Designing a minibinder against an SMI1 / KNR4 family protein

This site on an SMI1 / KNR4 family (SUKH-1) protein from Eubacteriales poses a mixed chemical problem. Acidic side chains, which are costly to bury without a partner, lie among aromatic and aliphatic patches and beside a glycine-rich loop that offers little but backbone. A binder has to cover the nonpolar surfaces while satisfying the polar groups between them.

Target sequence: MWAKFDFNDPYEGEIIESINNIPIPVEYIDFMKKHNGGEGDTGKSWLLLYPFEELVEINEDYQEYLKDGFIIGSNGGGELFGINGDGKYFIVPDIVEEEYLTVIGNSIENLPEDINRYWSNQ

Starting binder, 87 residues: MKELIELFEKMLKAKDPEARRELIKEYFKKYKELLEKAETKEEKKEVIKENRKAMAKAFKESGGKMAYEEFLEVRKEFGKELNEILQ

A model of the two together, with the target as the first chain:
């Protein structure tokens, strides 16, 4: 649940619809229009969601290694979070390679709970 | 931040697995130290963002190859400590 998350102000800039030719889910765009990222505690993990306008530059770093997804955030402790071409949410080590991705969920609304479930099963 | 980059570069060049593992431990200890020294949320976020950039650059320069399994093993050892600092 996002209840204690420290959100940035709504995103009011240009809306892009894809990163590295991967569609950005409409639900994610709608979320960022209300909350342009931020940081907080999911319960078992810290989570930083990057502002929408930073995503293109951030993902230039990973486009050679991540062909079916893009990065949206970090836990500050060695993992990144992202969205794949099927609109699913994943976790991956900071040293990003597709073979080490783990899909953890399918909606931004559930992301904190999905992160907690991932760490409970590790 | 200079010390983190130097440790990362040494990790990439190390050929001996045990030496490499020790360098990875030094990297995480230094990263933890920088996070602990950060006095504000904004300073912590900056450390996290700069660390991400440094790792991504070093990985690209290595040709996308490094001792991935060794890194993950050490990362697991530091996971709880890093989460505690950020909370």
């Amino acid at each position: 649940m996002w209840a204690k998350f420290d959100f940035n102000d709504p995103y009011e800039g240009e809306i892009i619809e894809s990163i590295n030719n991967i569609p950005i889910p409409v639900e994610y765009i709608d979320f960022m229009k209300k909350h342009n990222g931020g940081e907080g505690d999911t319960g078992k993990s810290w989570l930083l969601l990057y502002p929408f306008e930073e995503l293109v530059e951030i993902n230039e770093d990973y486009q050679e290694y991540l062909k079916d997804g893009f990065i949206i955030g970090s836990n500050g402790g060695g993992e990144l979070f992202g969205i794949n071409g099927d609109g699913k949410y994943f976790i991956v080590p900071d040293i990003v390679e597709e073979e080490y991705l783990t899909v953890i969920g399918n909606s931004i609304e559930n992301l904190p709970e999905d992160i907690n479930r991932y760490w409970s099963n590790q | 931040m200079k010390e983190l980059i130097e440790l990362f570069e040494k990790m990439l060049k190390a050929k001996d697995p045990e030496a490499r593992r020790e360098l990875i431990k030094e990297y995480f200890k230094k990263y933890k130290e920088l996070l602990e020294k950060a006095e504000t949320k904004e300073e912590k976020k900056e450390v996290i963002k700069e660390n991400r950039k440094a790792m991504a650059k070093a990985f690209k320069e290595s040709g996308g190859k490094m001792a991935y399994e060794e890194f993950l093993e050490v990362r697991k050892e530091f996971g709880k400590e890093l989460n505690e600092i950020l909370q």

All structures and effects described here came from computational prediction, not measurement, and real binding may differ.

The starting binder met the target mainly through helices 3 and 4, with Y31 of helix 2 resting on target G76. Each design below altered the working design, the best one up to that point, and was compared with it.

1. F71Y, in helix 4, greatly improved the modelled interface. The phenylalanine had packed against target I95; tyrosine kept that contact and added a hydrogen bond to target D94. Its hydroxyl probably suited this boundary between nonpolar and acidic surface. Binder N83 also gained contacts with target K44, S45 and W46, while binder K60 lost its salt bridge to target D61. This became the working design.

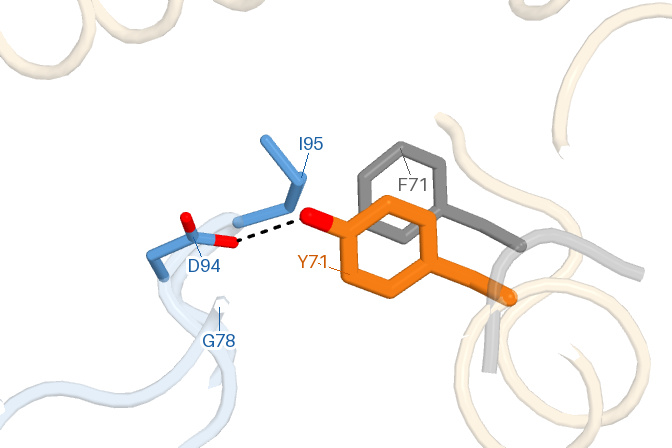
F71Y beside target G78, D94 and I95, with the old side chain in gray, the new one in orange and target residues in blue. In every panel, a dashed line is a polar contact in that particular model; the text follows the consensus of the predictions, so the two can differ.

2. Y31A and L35P in helix 2, with K60P in helix 3, had a strongly negative predicted effect. The model could no longer place the binder reliably. Y31 had packed on target G76 and hydrogen-bonded to its backbone, whereas L35 and K60 had only grazed the target. Losing the tyrosine or putting prolines into helices could each have been responsible. The changes were discarded.

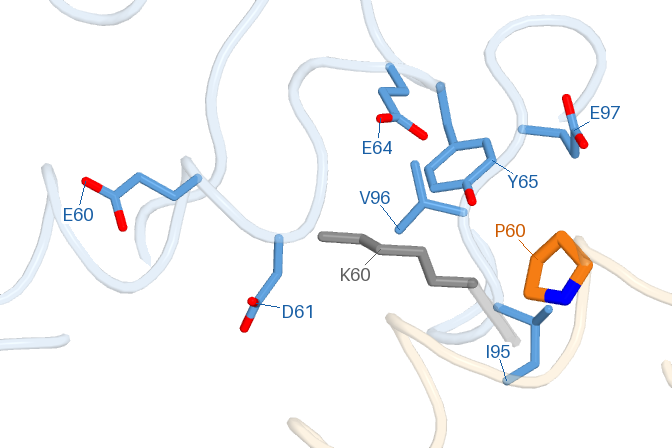
K60P, laid onto the earlier design's pose, near target E60, D61, E64 and Y65.

3. L82W and L86E in helix 4, with Q87R at the C-terminus, scored far below the working design and were dropped. W82 lay on target G76 instead of G77, and R87 formed a salt bridge with target D41. However, E86 lost the leucine's hold on target W46 and G76, and binder N83 lost contacts too. Replacing nonpolar packing with a carboxylate was a plausible cause, though it was not tested alone.

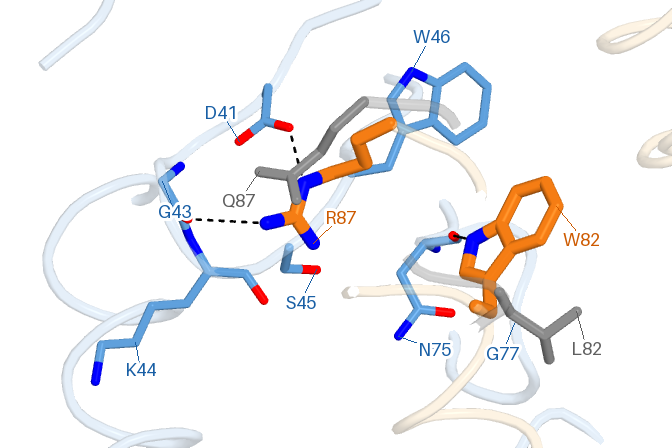
Q87R and L82W with target D41, S45, W46 and G77.

4. With L72M, in helix 4, the modelled interface was essentially unchanged. Methionine packed on target P93 and Y100 just as leucine had, suggesting that either nonpolar chain could serve. Binder Q87 lost its hydrogen bonds at no evident cost. Leucine stayed.

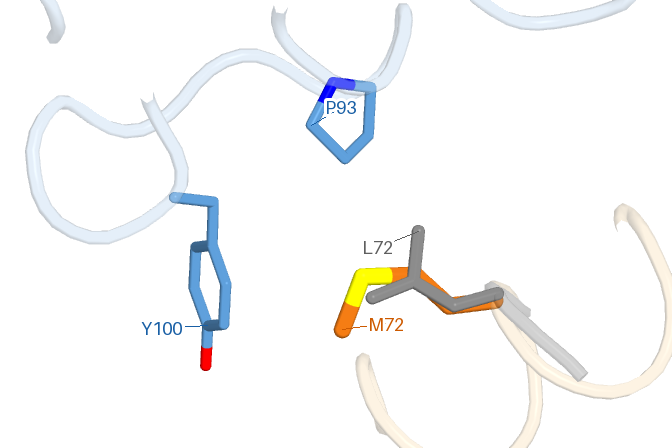
L72M next to target P93 and Y100.

5. R52Y, in helix 3, made the modelled interface deteriorate sharply, leaving no dependable pose. Arginine had packed on target I58 and Y62, hydrogen-bonded to that tyrosine and formed a salt bridge with target D61. A rigid, neutral ring presumably could not replace a flexible chain with a charged tip. R52 was retained.

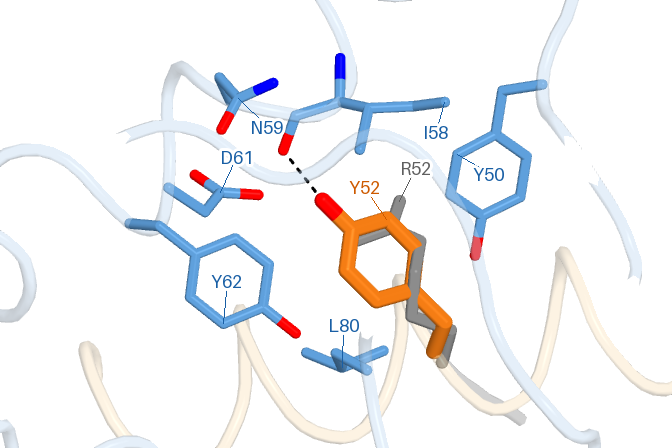
R52Y among target Y50, I58, D61 and Y62.

6. The predicted effect of G79H, in helix 4, was positive. Glycine had scarcely reached target W119, but histidine packed against it and target S45, and hydrogen-bonded to the backbone of target K44. The polar ring seemed to fill an empty space, and replacing glycine may also have steadied the helix. Binder F28, Y31 and Y71 gained packing on the target's glycine loop, while binder R75 lost its salt bridge to target E79. The change entered the working design.

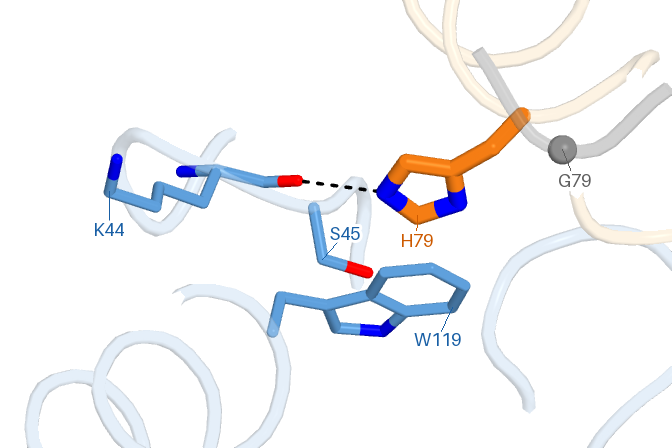
G79H with target K44, S45 and W119.

7. L86R, in helix 4, scored below the working design. Arginine still packed on target W46 and G76 and added hydrogen bonds to the backbone of target N75 and G76. It lost the leucine's backbone hydrogen bond to target W46, however, and binder F28, Y71 and N83 each gave up a contact. The new bonds may not have repaid the cost of bringing a charge onto this patch. Leucine was kept.

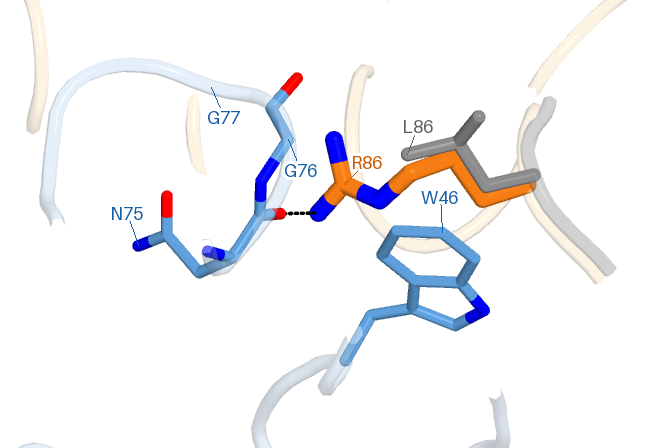
L86R against target W46, N75, G76 and G77.

8. K41R, in helix 3, had a neutral predicted effect. Lysine's salt bridge to target D6 gave way to one with target E39, plus packing on target W46. One acidic partner appeared about as good as the other, and the change was not adopted.

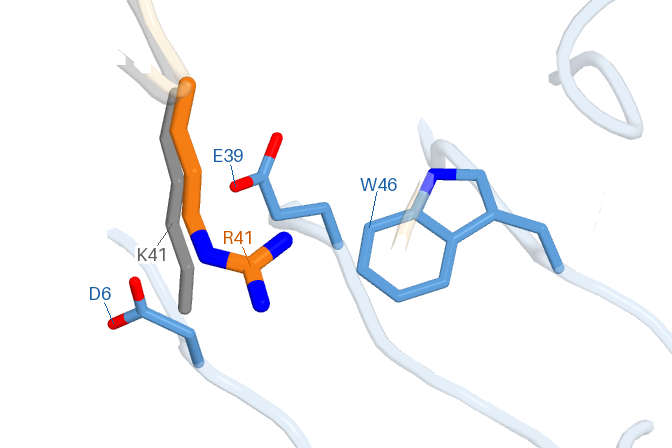
K41R near target D6, E39 and W46.

9. Under Y31L, R52W and L86A, in helices 2, 3 and 4 respectively, the modelled interface deteriorated severely. No trustworthy pose emerged. The original residues had engaged target G76, the I58/D61/Y62 patch and W46. An aromatic ring at binder position 52 had been damaging by itself in design 5, but the blame here could not be divided. All three changes were rejected.

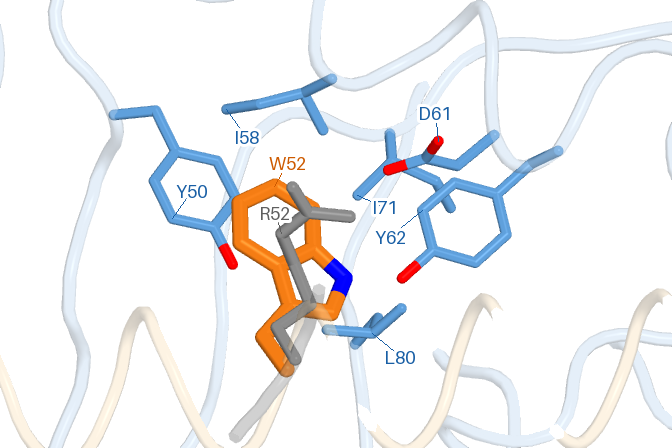
R52W, laid onto the earlier design's pose, among target Y50, I58, D61 and Y62.

10. R75Q, in helix 4, scored level with the working design. Glutamine preserved arginine's hydrogen bond to the backbone of target G77 and packed on target G78, E79 and W119, while other binder residues lost some contact with the glycine loop. The positive charge thus seemed dispensable, although arginine remained for the next design.

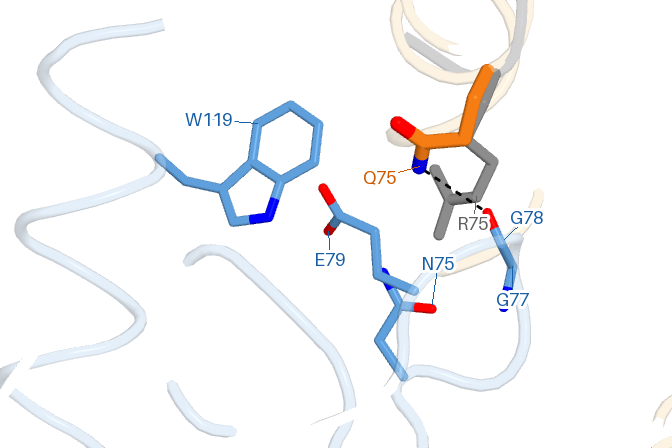
R75Q beside target G77, G78, E79 and W119.

11. The C-terminal change Q87E left the modelled interface much as it was. Glutamine had packed against and hydrogen-bonded to target D41; glutamate instead put a like charge near it. A mobile chain end may have softened the expected repulsion. The working design kept Q87.

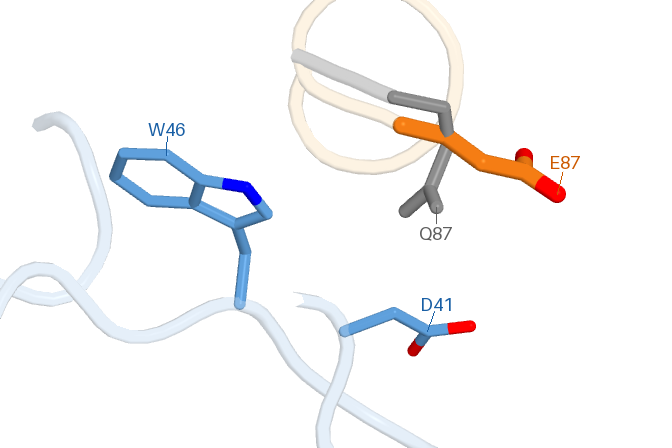
Q87E near target D41 and W46.

12. For K49F and A56S in helix 3, with R75W in helix 4, the predicted effect was negative. F49 found new packing on target L48 and Y50. W75 spread over the target's glycine loop and W119 and hydrogen-bonded to target E79, but lost the bond to target G77. S56 largely gave up alanine's packing on target D61 and Y62, and binder R52 left target I58. Loosening that patch may have outweighed the aromatic gains, though no single change could be blamed. None was carried forward.

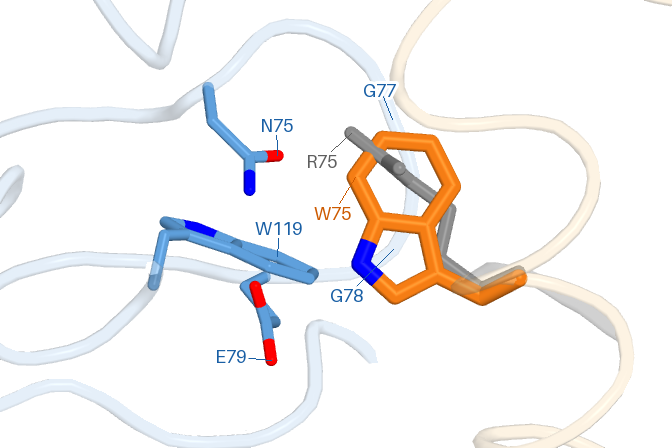
R75W with target N75, G77, G78, E79 and W119.

13. The modelled interface deteriorated with F28M, in helix 2. Phenylalanine had touched target G78, whereas methionine made no stable contact, and other contacts shifted in both directions. The G78 contact had vanished harmlessly in design 10, so its loss was a weak explanation; the ring may instead have supported the binder's own fold. F28 stayed.

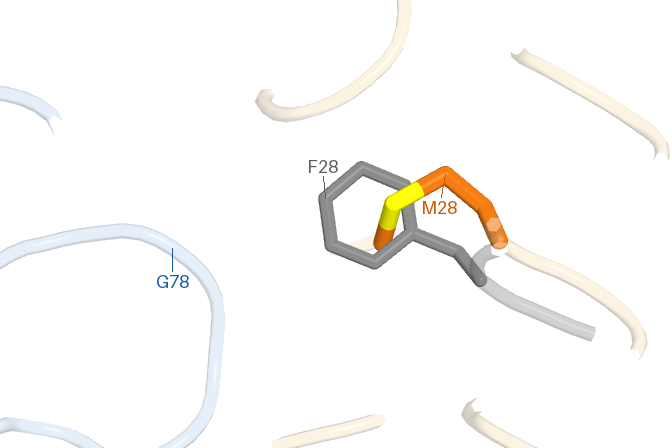
F28M and target G78.

14. Y68L, R75M and N83L, all in helix 4, together scored above the working design. L68 kept the tyrosine's packing on target P93, I95, E97 and Y100. M75 lay against target G78, E79 and W119, and L83 against target K44, S45 and W46. All three positions gave up hydrogen bonds to the target's backbone, which suggested that nonpolar packing could more than replace them, though the credit belonged to the set. This became the working design.

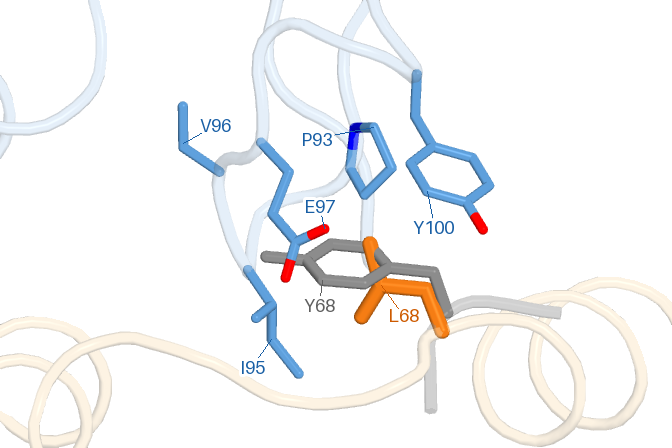
Y68L against target P93, I95, E97 and Y100.

15. E69V, in helix 4, made no appreciable difference to the modelled interface. Glutamate had no lasting contact with the target, and valine only brushed target Y100. The position was probably too peripheral to matter, and E69 was left in place.

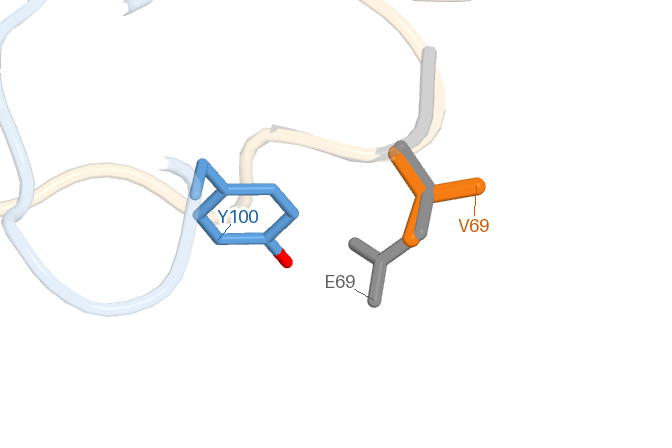
E69V near target Y100.

16. Q87F, at the C-terminus, had a negative predicted effect. Phenylalanine packed on target D41 and W46 but lost glutamine's hydrogen bond to D41. Glutamate had lost that bond without penalty, so the likelier trouble was a large hydrophobic ring at the chain end, next to an acid. Glutamine was retained.

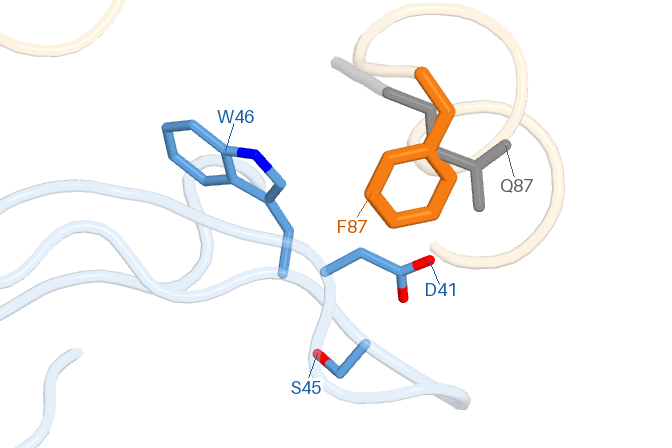
Q87F beside target D41, S45 and W46.

17. I48R in helix 3, L68K in helix 4 and Q87R at the C-terminus scored far below the working design. The binder shifted: R48 abandoned isoleucine's contact with target G76 and formed salt bridges with target D6 and E39, and binder Y31 also left G76. K68 paired with target E97 but lost target P93 and Y100, while R87 paired with target D41. The new salt bridges apparently could not make up for the lost packing, and the changes were discarded.

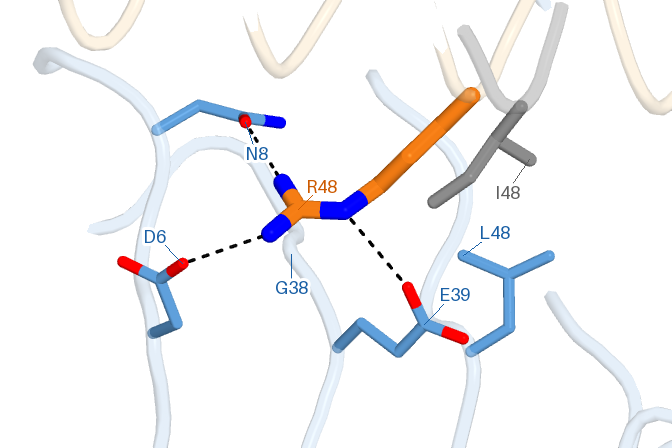
I48R, with the old binder laid onto the new pose, near target D6, N8, E39 and L48.

The best overall was design 14, which carried Y68L, F71Y, R75M, G79H and N83L, all in helix 4. It scored far above the starting binder, and its interface was predicted with confidence.

Final sequence: MKELIELFEKMLKAKDPEARRELIKEYFKKYKELLEKAETKEEKKEVIKENRKAMAKAFKESGGKMALEEYLEVMKEFHKELLEILQ

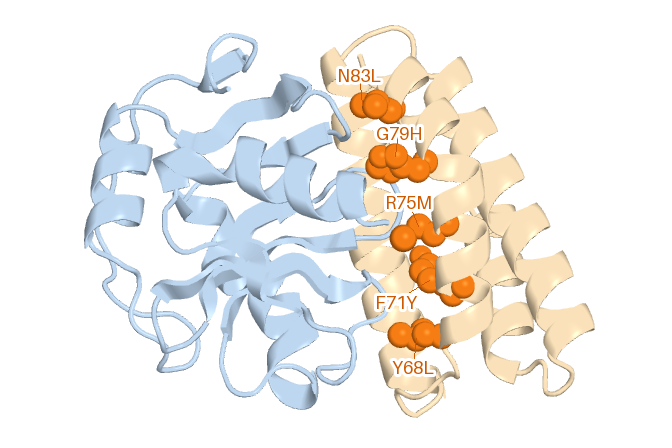
The final complex, with the target in pale blue, the binder in pale orange and side chains that differ from the start as orange spheres.

Against this target, the predictions favored a largely nonpolar face on helix 4 with well-placed polar rings. Binder Y71 covered target I95 while bonding to D94, and binder H79 packed on target W119 while bonding to the K44 backbone; each helped as a single change. Around them, the preferred arrangement had leucine at binder position 68 and leucine or methionine at 72 over target P93 and Y100, methionine at 75 near target W119, and leucines at 83 and 86 on target W46.

On helix 3, the predictions favored arginine at position 52, which matched both the charge of target D61 and the surfaces of I58 and Y62. They also supported keeping binder F28 and, less directly, binder Y31 and I48 against target G76 and the small A56 against target Y62. Binder positions 41 and 69 tolerated the changes tried, and the C-terminus accepted glutamine or glutamate better than phenylalanine. The things to avoid were aromatic rings at position 52, charge at position 86 and, on the evidence of combined changes only, prolines within helices and salt bridges gained at the expense of nonpolar packing.